# A nanobody against a FlgD/Vpr Ig-like domain, substitution by substitution

The starting design is a 124-residue nanobody that lays its CDR3 alongside a β-strand of its target, a bacterial FlgD/Vpr Ig-like domain-containing protein. All structures here, and all verdicts on whether binding rises, falls or holds, are computed rather than measured.

Target sequence: MHTLTPFNASVVLPFDLPSAGPVWLQIYNMLGQAVRTLIDGQVLAAGPQQVIWTGLDQAGDPVASGVYYAHLKAFSESRVRSLVLSR

Starting nanobody: QVQLQESGGGLVQAGGSLRLSCAASGRTSSIDVMGWFRQAPGKEREFVAAVILRDGITYYADSVKGRFTISRDNAKNTVFLQMNSLKPEDTAVYYCAGADGDVIVTSGNYYKYWGKGTQVTVSS

Here is the predicted structure of the unmutated complex.
């Protein structure tokens, strides 16, 4: 299932955790290259979570306008969300 | 190694304003995001607002959007929360929080550094 989330400055990435546990959340470009790691194994609390990405790559530089993918991994599940950056 | 110190809390009538400050000291170069959480009696601590220090990007909880403004003074390693149009339901202990990631996260577990809190009481 594919859903586009447009944004121009920042985007909210919501998810819900069934229990406290480590989370990985990474941003990829259309070529499958990782551009940013937002959460890198930190333990987050159970319940609804929101992570805000500001459109910066790992070096802190703005990424180009285009399509990106947010990959969430937690508790042996993974999910991908499509994001559209329009600057 | 990082210490956060809140100030500016107090008692105010509904409709009034307060400005909270949070000064960071110690290894402040390890702080990339700062923000505010609050906890009312009998409730869980909730996200209020945060700012990414490098670029000034902010995010607000829906309950305070349009009434509260977070800002920063990087030269003084300080963030501020201007609270306008205060309501009795804004009554809480307000905590300053900080983390070394360049990302705003609404879960308090993400944040490594915490102040001791400052009481804000809004009377009707």
């Amino acid at each position: 299932m594919h859903t586009l989330t447009p944004f121009n400055a920042s985007v909210v990435l919501p998810f819900d955790l069934p229990s406290a546990g480590p989370v990985w959340l990474q941003i990829y470009n259309m070529l499958g290259q990782a551009v940013r790691t937002l959460i890198d194994g930190q333990v987050l609390a159970a319940g609804p979570q929101q992570v805000i990405w500001t459109g910066l790559d790992q070096a802190g530089d703005p990424v180009a306008s285009g399509v990106y993918y947010a990959h969430l991994k937690a508790f042996s599940e993974s999910r991908v969300r499509s994001l559209v950056l329009s600057r | 190694q990082v210490q956060l110190q809140e100030s500016g809390g107090g008692l105010v009538q509904a409709g009034g304003s307060l400005r909270l400050s949070c000064a960071a000291s110690g290894r402040t170069s390890s702080i990339d995001v700062m923000g505010w959480f609050r906890q009312a009696p009998g409730k869980e601590r909730e996200f209020v607002a945060a700012v990414i220090l490098r670029d000034g990007i902010t995010y607000y909880a829906d309950s305070v959007k349009g009434r509260f403004t977070i800002s920063r003074d990087n030269a003084k390693n300080t963030v501020f929360l201007q609270m306008n149009s205060l309501k009795p339901e804004d009554t809480a202990v307000y905590y300053c929080a900080g983390a070394d990631g360049d990302v705003i996260v609404t879960s308090g577990n993400y944040y490594k550094y915490w102040g001791k809190g400052t009481q804000v009481t809004v009377s009707s």

Numbering is sequential along each chain and follows no antibody scheme. In CDR3, I104 and T106 pair backbone to backbone with target I52 and Q50, much like an added strand, and pack against those same residues. Binder V103 rests on target L38, and V105 on target V51. At one end of this stretch, the backbone of binder D102 hydrogen-bonds to target R36. At the other, S107 bonds to target Q49, N109 lies against target L44 and A45, and Y110 meets target I39.

From CDR2, I57 sits on target T54, while Y59 covers target V12 and I52 and hydrogen-bonds to target Q50.

## D102W

Introducing D102W into CDR3 sharply lowers the predicted affinity. The aspartate's backbone bonds to target R36, whereas the tryptophan design has no reliable placement on the target. Tryptophan offers the same backbone groups, so I suspect its bulk, or the loss of a negative charge near the arginine. The starting design remains the running best.

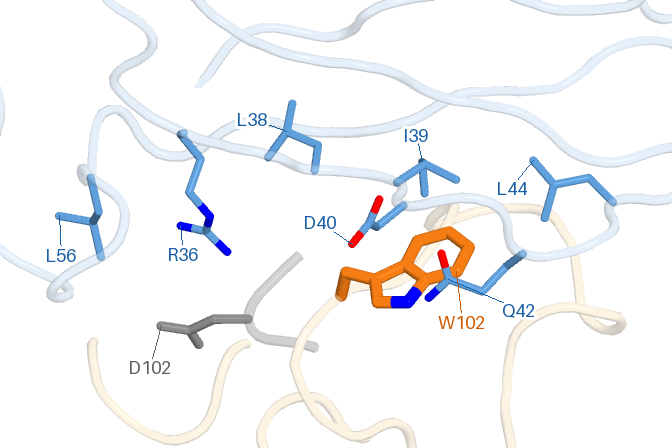
D102W laid onto the earlier pose, with the old side chain gray, the new one orange and target residues, including R36 and L38, blue. These views use one predicted model apiece and draw its polar contacts as dashes; the text counts only contacts that most of the models share.

## N109G

Swapping in N109G is expected to leave the nanobody about as good a binder. The asparagine lies against target L44 and A45, while glycine only grazes target Q42 and V43. Removing this CDR3 side chain costs so little that it probably contributes little. The substitution is not kept.

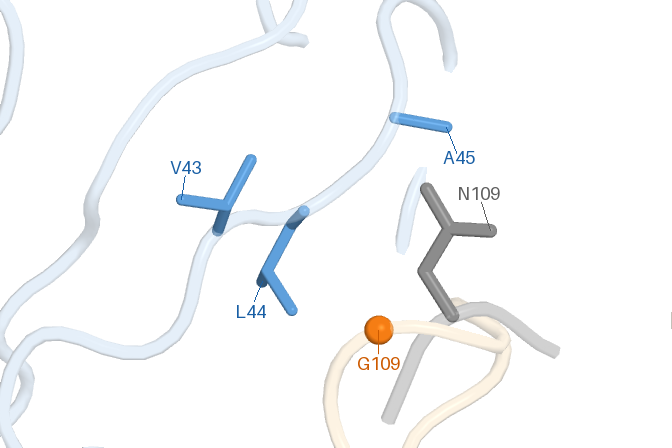
N109G beside target V43, L44 and A45.

## S107I

The S107I variant is predicted to bind much less strongly. The serine hydrogen-bonds to target Q49, and with isoleucine the complex cannot be modelled with confidence. A branched hydrocarbon cannot replace the hydroxyl and may also crowd this part of CDR3, so serine stays.

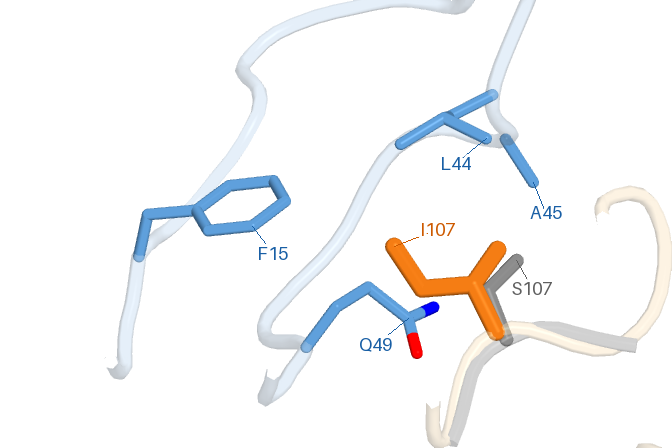
S107I among target F15, L44, A45 and Q49.

## Y59K

With Y59K in CDR2, computed binding is diminished. Lysine still bonds to target Q50 and touches target I52, but gives up target V12. CDR3 also loses packing: T106 on target Q50, N109 on target A45 and Y110 on target I39. The broad ring seems to cover this hydrophobic patch in a way that a thin, charged chain cannot, and tyrosine is retained.

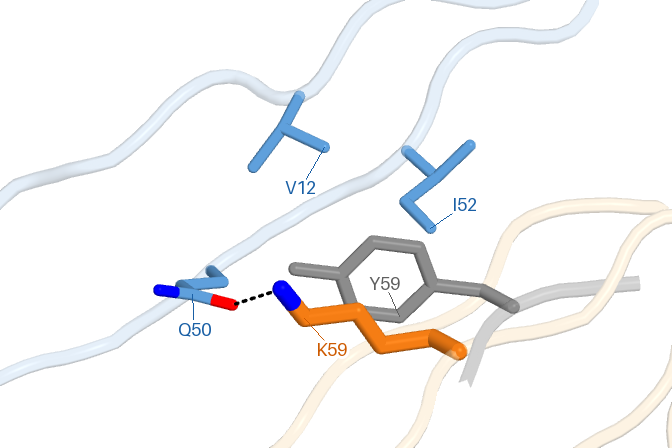
Y59K with target V12, Q50 and I52.

## V105L

Introducing V105L into the middle of the CDR3 strand lowers the modelled affinity. Valine sits on target V51, and leucine reaches target I39 and L44 as well. However, binder Y110 comes off target I39, and binder N109 off target A45. The longer side chain apparently gains its contacts at its neighbours' expense, and it is dropped.

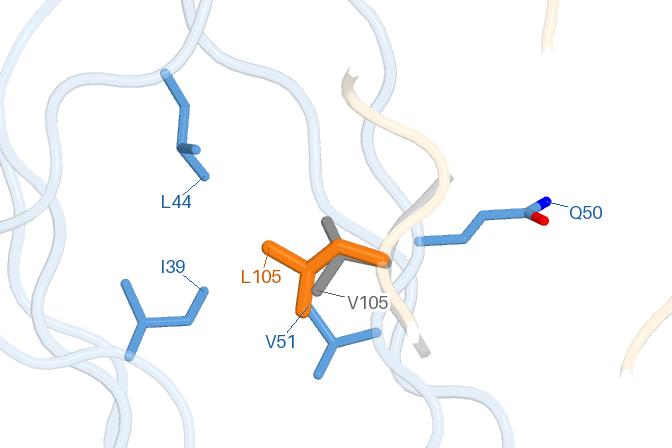
V105L with target I39, L44, Q50 and V51.

## T106N

Swapping in T106N is predicted to make a far weaker binder. Threonine pairs with the backbone of target Q50, makes a further hydrogen bond to that backbone and packs against the residue. Asparagine yields no trustworthy pose. Its lower preference for β-strands is a plausible cause, and threonine stays.

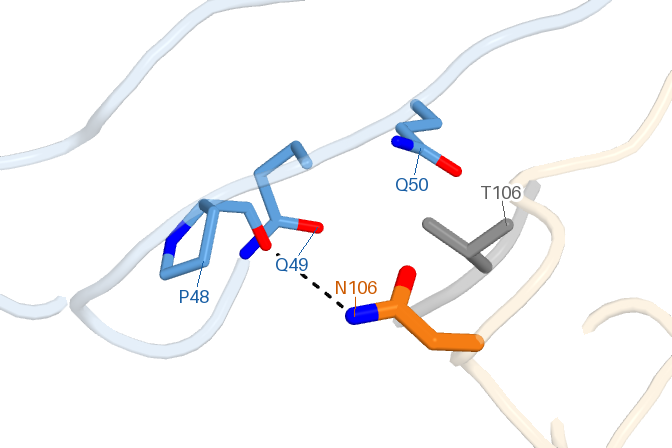
T106N beside target P48, Q49 and Q50.

## I57L

The I57L variant is expected to bind about as strongly as the running best. Leucine keeps the CDR2 contact with target T54 and adds one with target S10. Either aliphatic shape seems to serve, and the extra contact brings no clear gain, so the substitution is not carried forward.

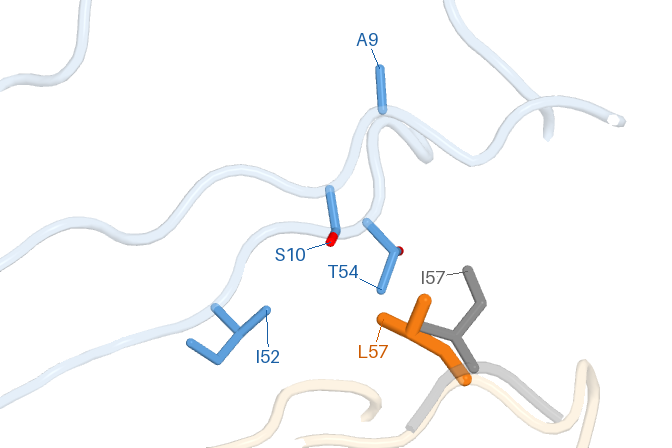
I57L with target A9, S10, I52 and T54.

## T106K

In the T106K mutant, predicted binding is roughly preserved. Lysine loses threonine's additional hydrogen bond but keeps the backbone pairing and packing with target Q50, and it reaches target I52. The pose shifts: binder I57 gains target L56, Y59 trades target V12 for S10, S107 bonds to the backbone of target Q50, and Y110 leaves target I39.

The hydroxyl therefore looks dispensable when the strand pairing survives and other contacts compensate. The running best is still the starting design.

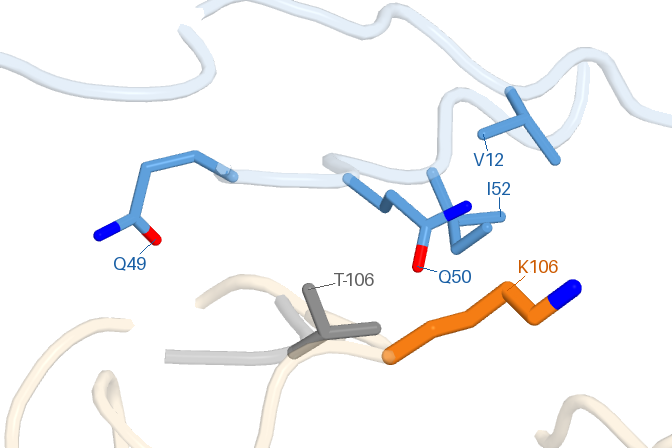
T106K with target V12, Q49, Q50 and I52.

## D32E

Introducing D32E into CDR1 raises the predicted affinity. Neither aspartate nor glutamate makes a lasting contact with the target, and the only change elsewhere is that binder N109 no longer packs against target A45. The contacts do not explain the gain. This design becomes the running best.

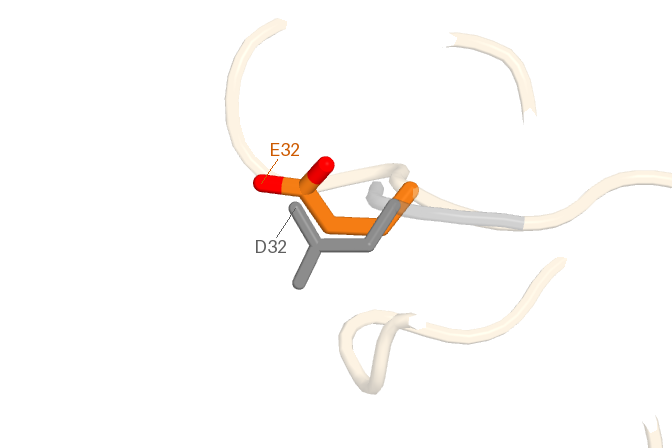
D32E, with no target residue near enough to be drawn.

## T106P

Swapping T106P into the D32E design is expected to leave a much weaker binder. Threonine's pairing with target Q50 gives way to a complex with no dependable geometry. Proline lacks an amide hydrogen and restricts the backbone, so it probably disrupts the pairing that both threonine and lysine support. It is discarded.

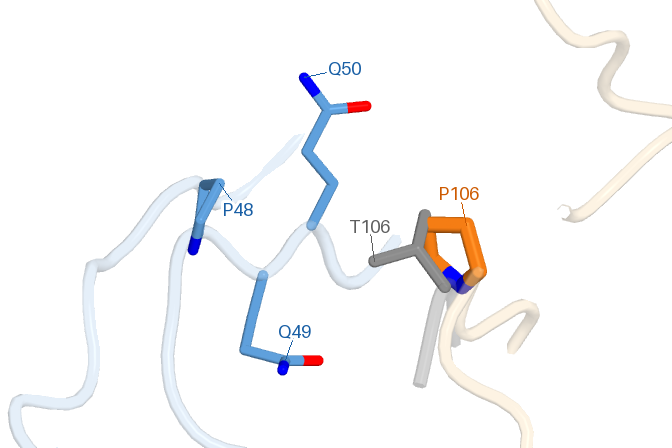
T106P beside target P48, Q49 and Q50.

## V103I

The V103I variant is predicted to bind much more strongly. Like valine, isoleucine rests on target L38. Elsewhere, binder T106 gains a hydrogen bond to target Q49, and binder Y59 loses its bond to target Q50. My reading is that the extra carbon fills the hydrophobic space better while keeping the β-branching that suits a strand. The running best is now D32E+V103I.

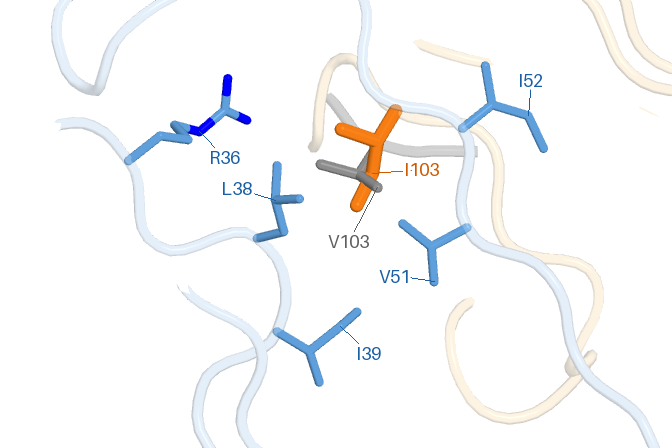
V103I among target R36, L38, I39, V51 and I52.

## D55E

With D55E in CDR2, computed binding is essentially unchanged. Aspartate only brushes target T54, while the longer glutamate lies against target L56. That contact with a target loop seems to be worth little, and the substitution is left out.

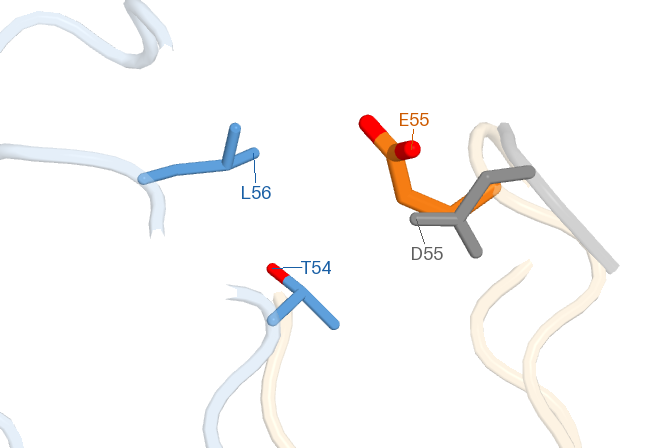
D55E near target T54 and L56.

## I104L

Introducing I104L greatly lowers the modelled affinity. Isoleucine both pairs with the backbone of target I52 and packs against it, but its isomer gives no convincing docked arrangement. Size and hydrophobicity hardly change, which points to shape or to the strand preference of a β-branched residue. Isoleucine stays.

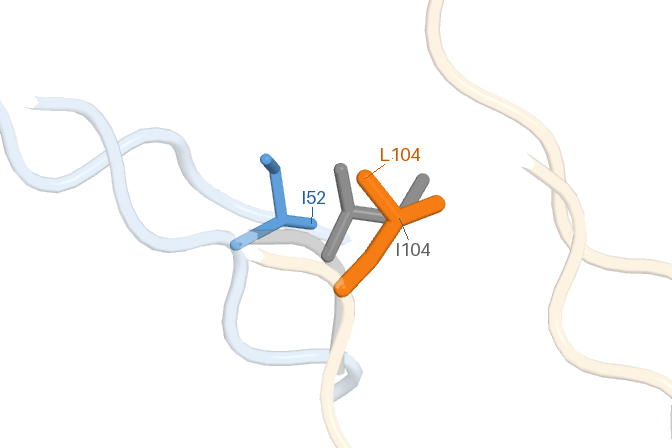
I104L next to target I52.

## I103E

Swapping in I103E is predicted to leave a far weaker binder. Isoleucine sits on target L38, and with glutamate the nanobody's placement becomes uncertain. Burying a carboxylate against a hydrophobic surface is probably too costly, even with target R36 nearby. The running best keeps I103.

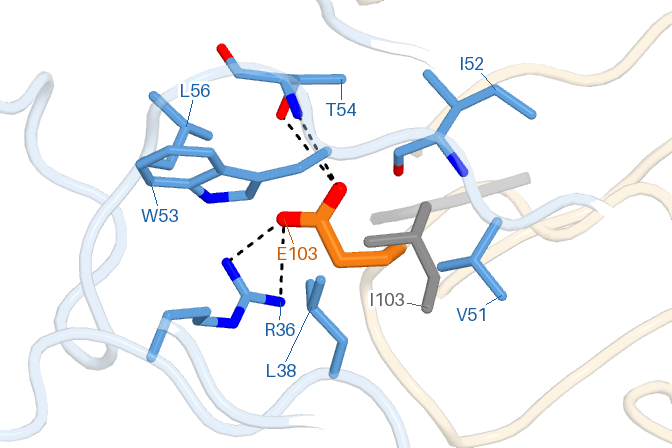
I103E among target residues including R36, L38, V51 and W53.

## I104F

The I104F variant is expected to bind much less strongly. Where isoleucine holds target I52 through both backbone and side chain, phenylalanine leaves no reliable pose to inspect. Aromatic residues generally do well in strands, so this result suggests that side-chain fit matters here. The substitution is not kept.

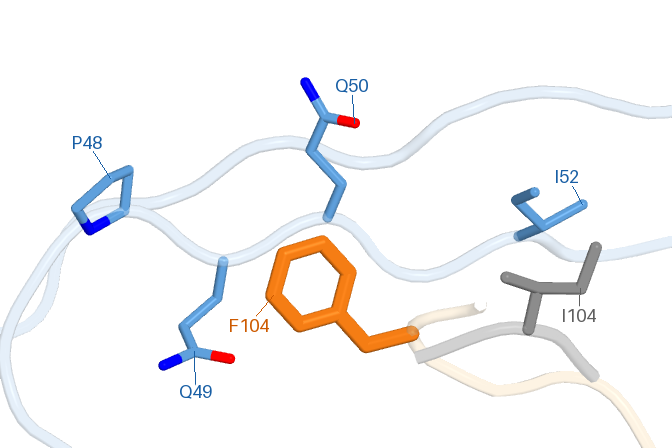
I104F with target P48, Q49, Q50 and I52.

## I104D

In the I104D mutant, predicted binding is severely diminished, and the model settles on no credible complex. Aspartate is a poor strand former and offers a charge where isoleucine offers hydrocarbon to target I52. Since leucine and phenylalanine also fare badly, losing isoleucine's shape may be reason enough. The running best remains D32E+V103I.

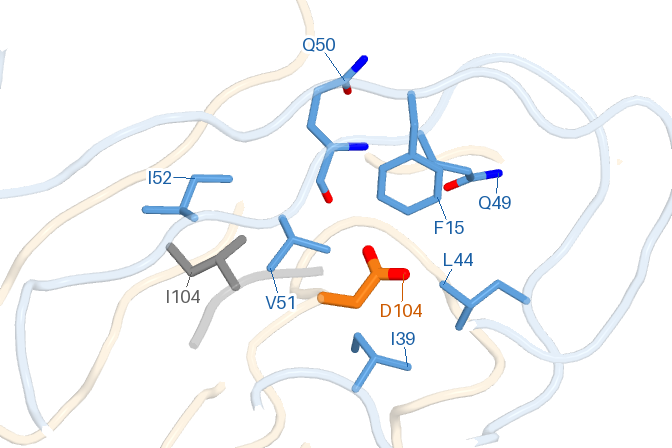
I104D laid onto the earlier pose, with target residues including Q50, V51 and I52.

## N109L

Introducing N109L into CDR3 raises the predicted affinity. In the running best, asparagine only skims target V43, L44 and A45, whereas leucine packs against them. A hydrophobic side chain plausibly suits this nonpolar patch better than an amide does. That also fits the glycine result, since a side chain that adds little is cheap to remove and worth replacing. The substitution is kept.

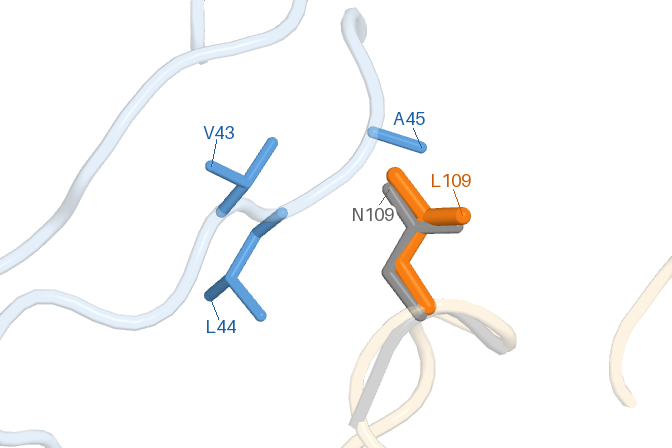
N109L beside target V43, L44 and A45.

## D32E+V103I+N109L

The best design overall is D32E+V103I+N109L. It is predicted to bind far better than the start, and its interface is modelled with confidence.

Final nanobody: QVQLQESGGGLVQAGGSLRLSCAASGRTSSIEVMGWFRQAPGKEREFVAAVILRDGITYYADSVKGRFTISRDNAKNTVFLQMNSLKPEDTAVYYCAGADGDIIVTSGLYYKYWGKGTQVTVSS

The backbone pairing with target Q50 and I52 persists. In this model, binder D102 forms a salt bridge with target R36, S107 packs against target L44 and bonds to target A45 and Q49, and binder R54 reaches the backbone of target G60.

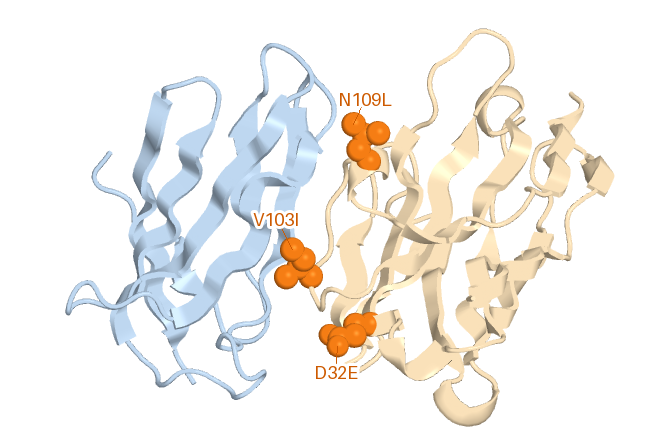
The final complex, with the target pale blue, the binder pale orange and the side chains that differ from the start as orange spheres.

## What this target wants from a binder

The predictions favor an extended CDR3 whose positions 104 and 106 pair with the backbone of target I52 and Q50. Along it they favor β-branched hydrophobic residues of particular sizes: isoleucine at 103 against target L38, isoleucine at 104 against target I52, and valine at 105 against target V51. Position 106 takes threonine, or lysine with a shifted pose.

Around that strand, they favor aspartate at 102 near target R36, a small polar serine at 107, leucine at 109 on target V43, L44 and A45, and tyrosine at 59 over target V12 and I52. Binder positions 55 and 57 tolerate the conservative substitutions tried, and glutamate at 32 is preferred for no visible structural reason.

They argue against asparagine or proline at 106, acidic residues at 103 or 104, lysine at 59, and large hydrophobic replacements at 102 or 107. Even a swap between hydrophobic residues needs care within the strand, where leucine at 104 or 105 and phenylalanine at 104 all lower the predicted affinity.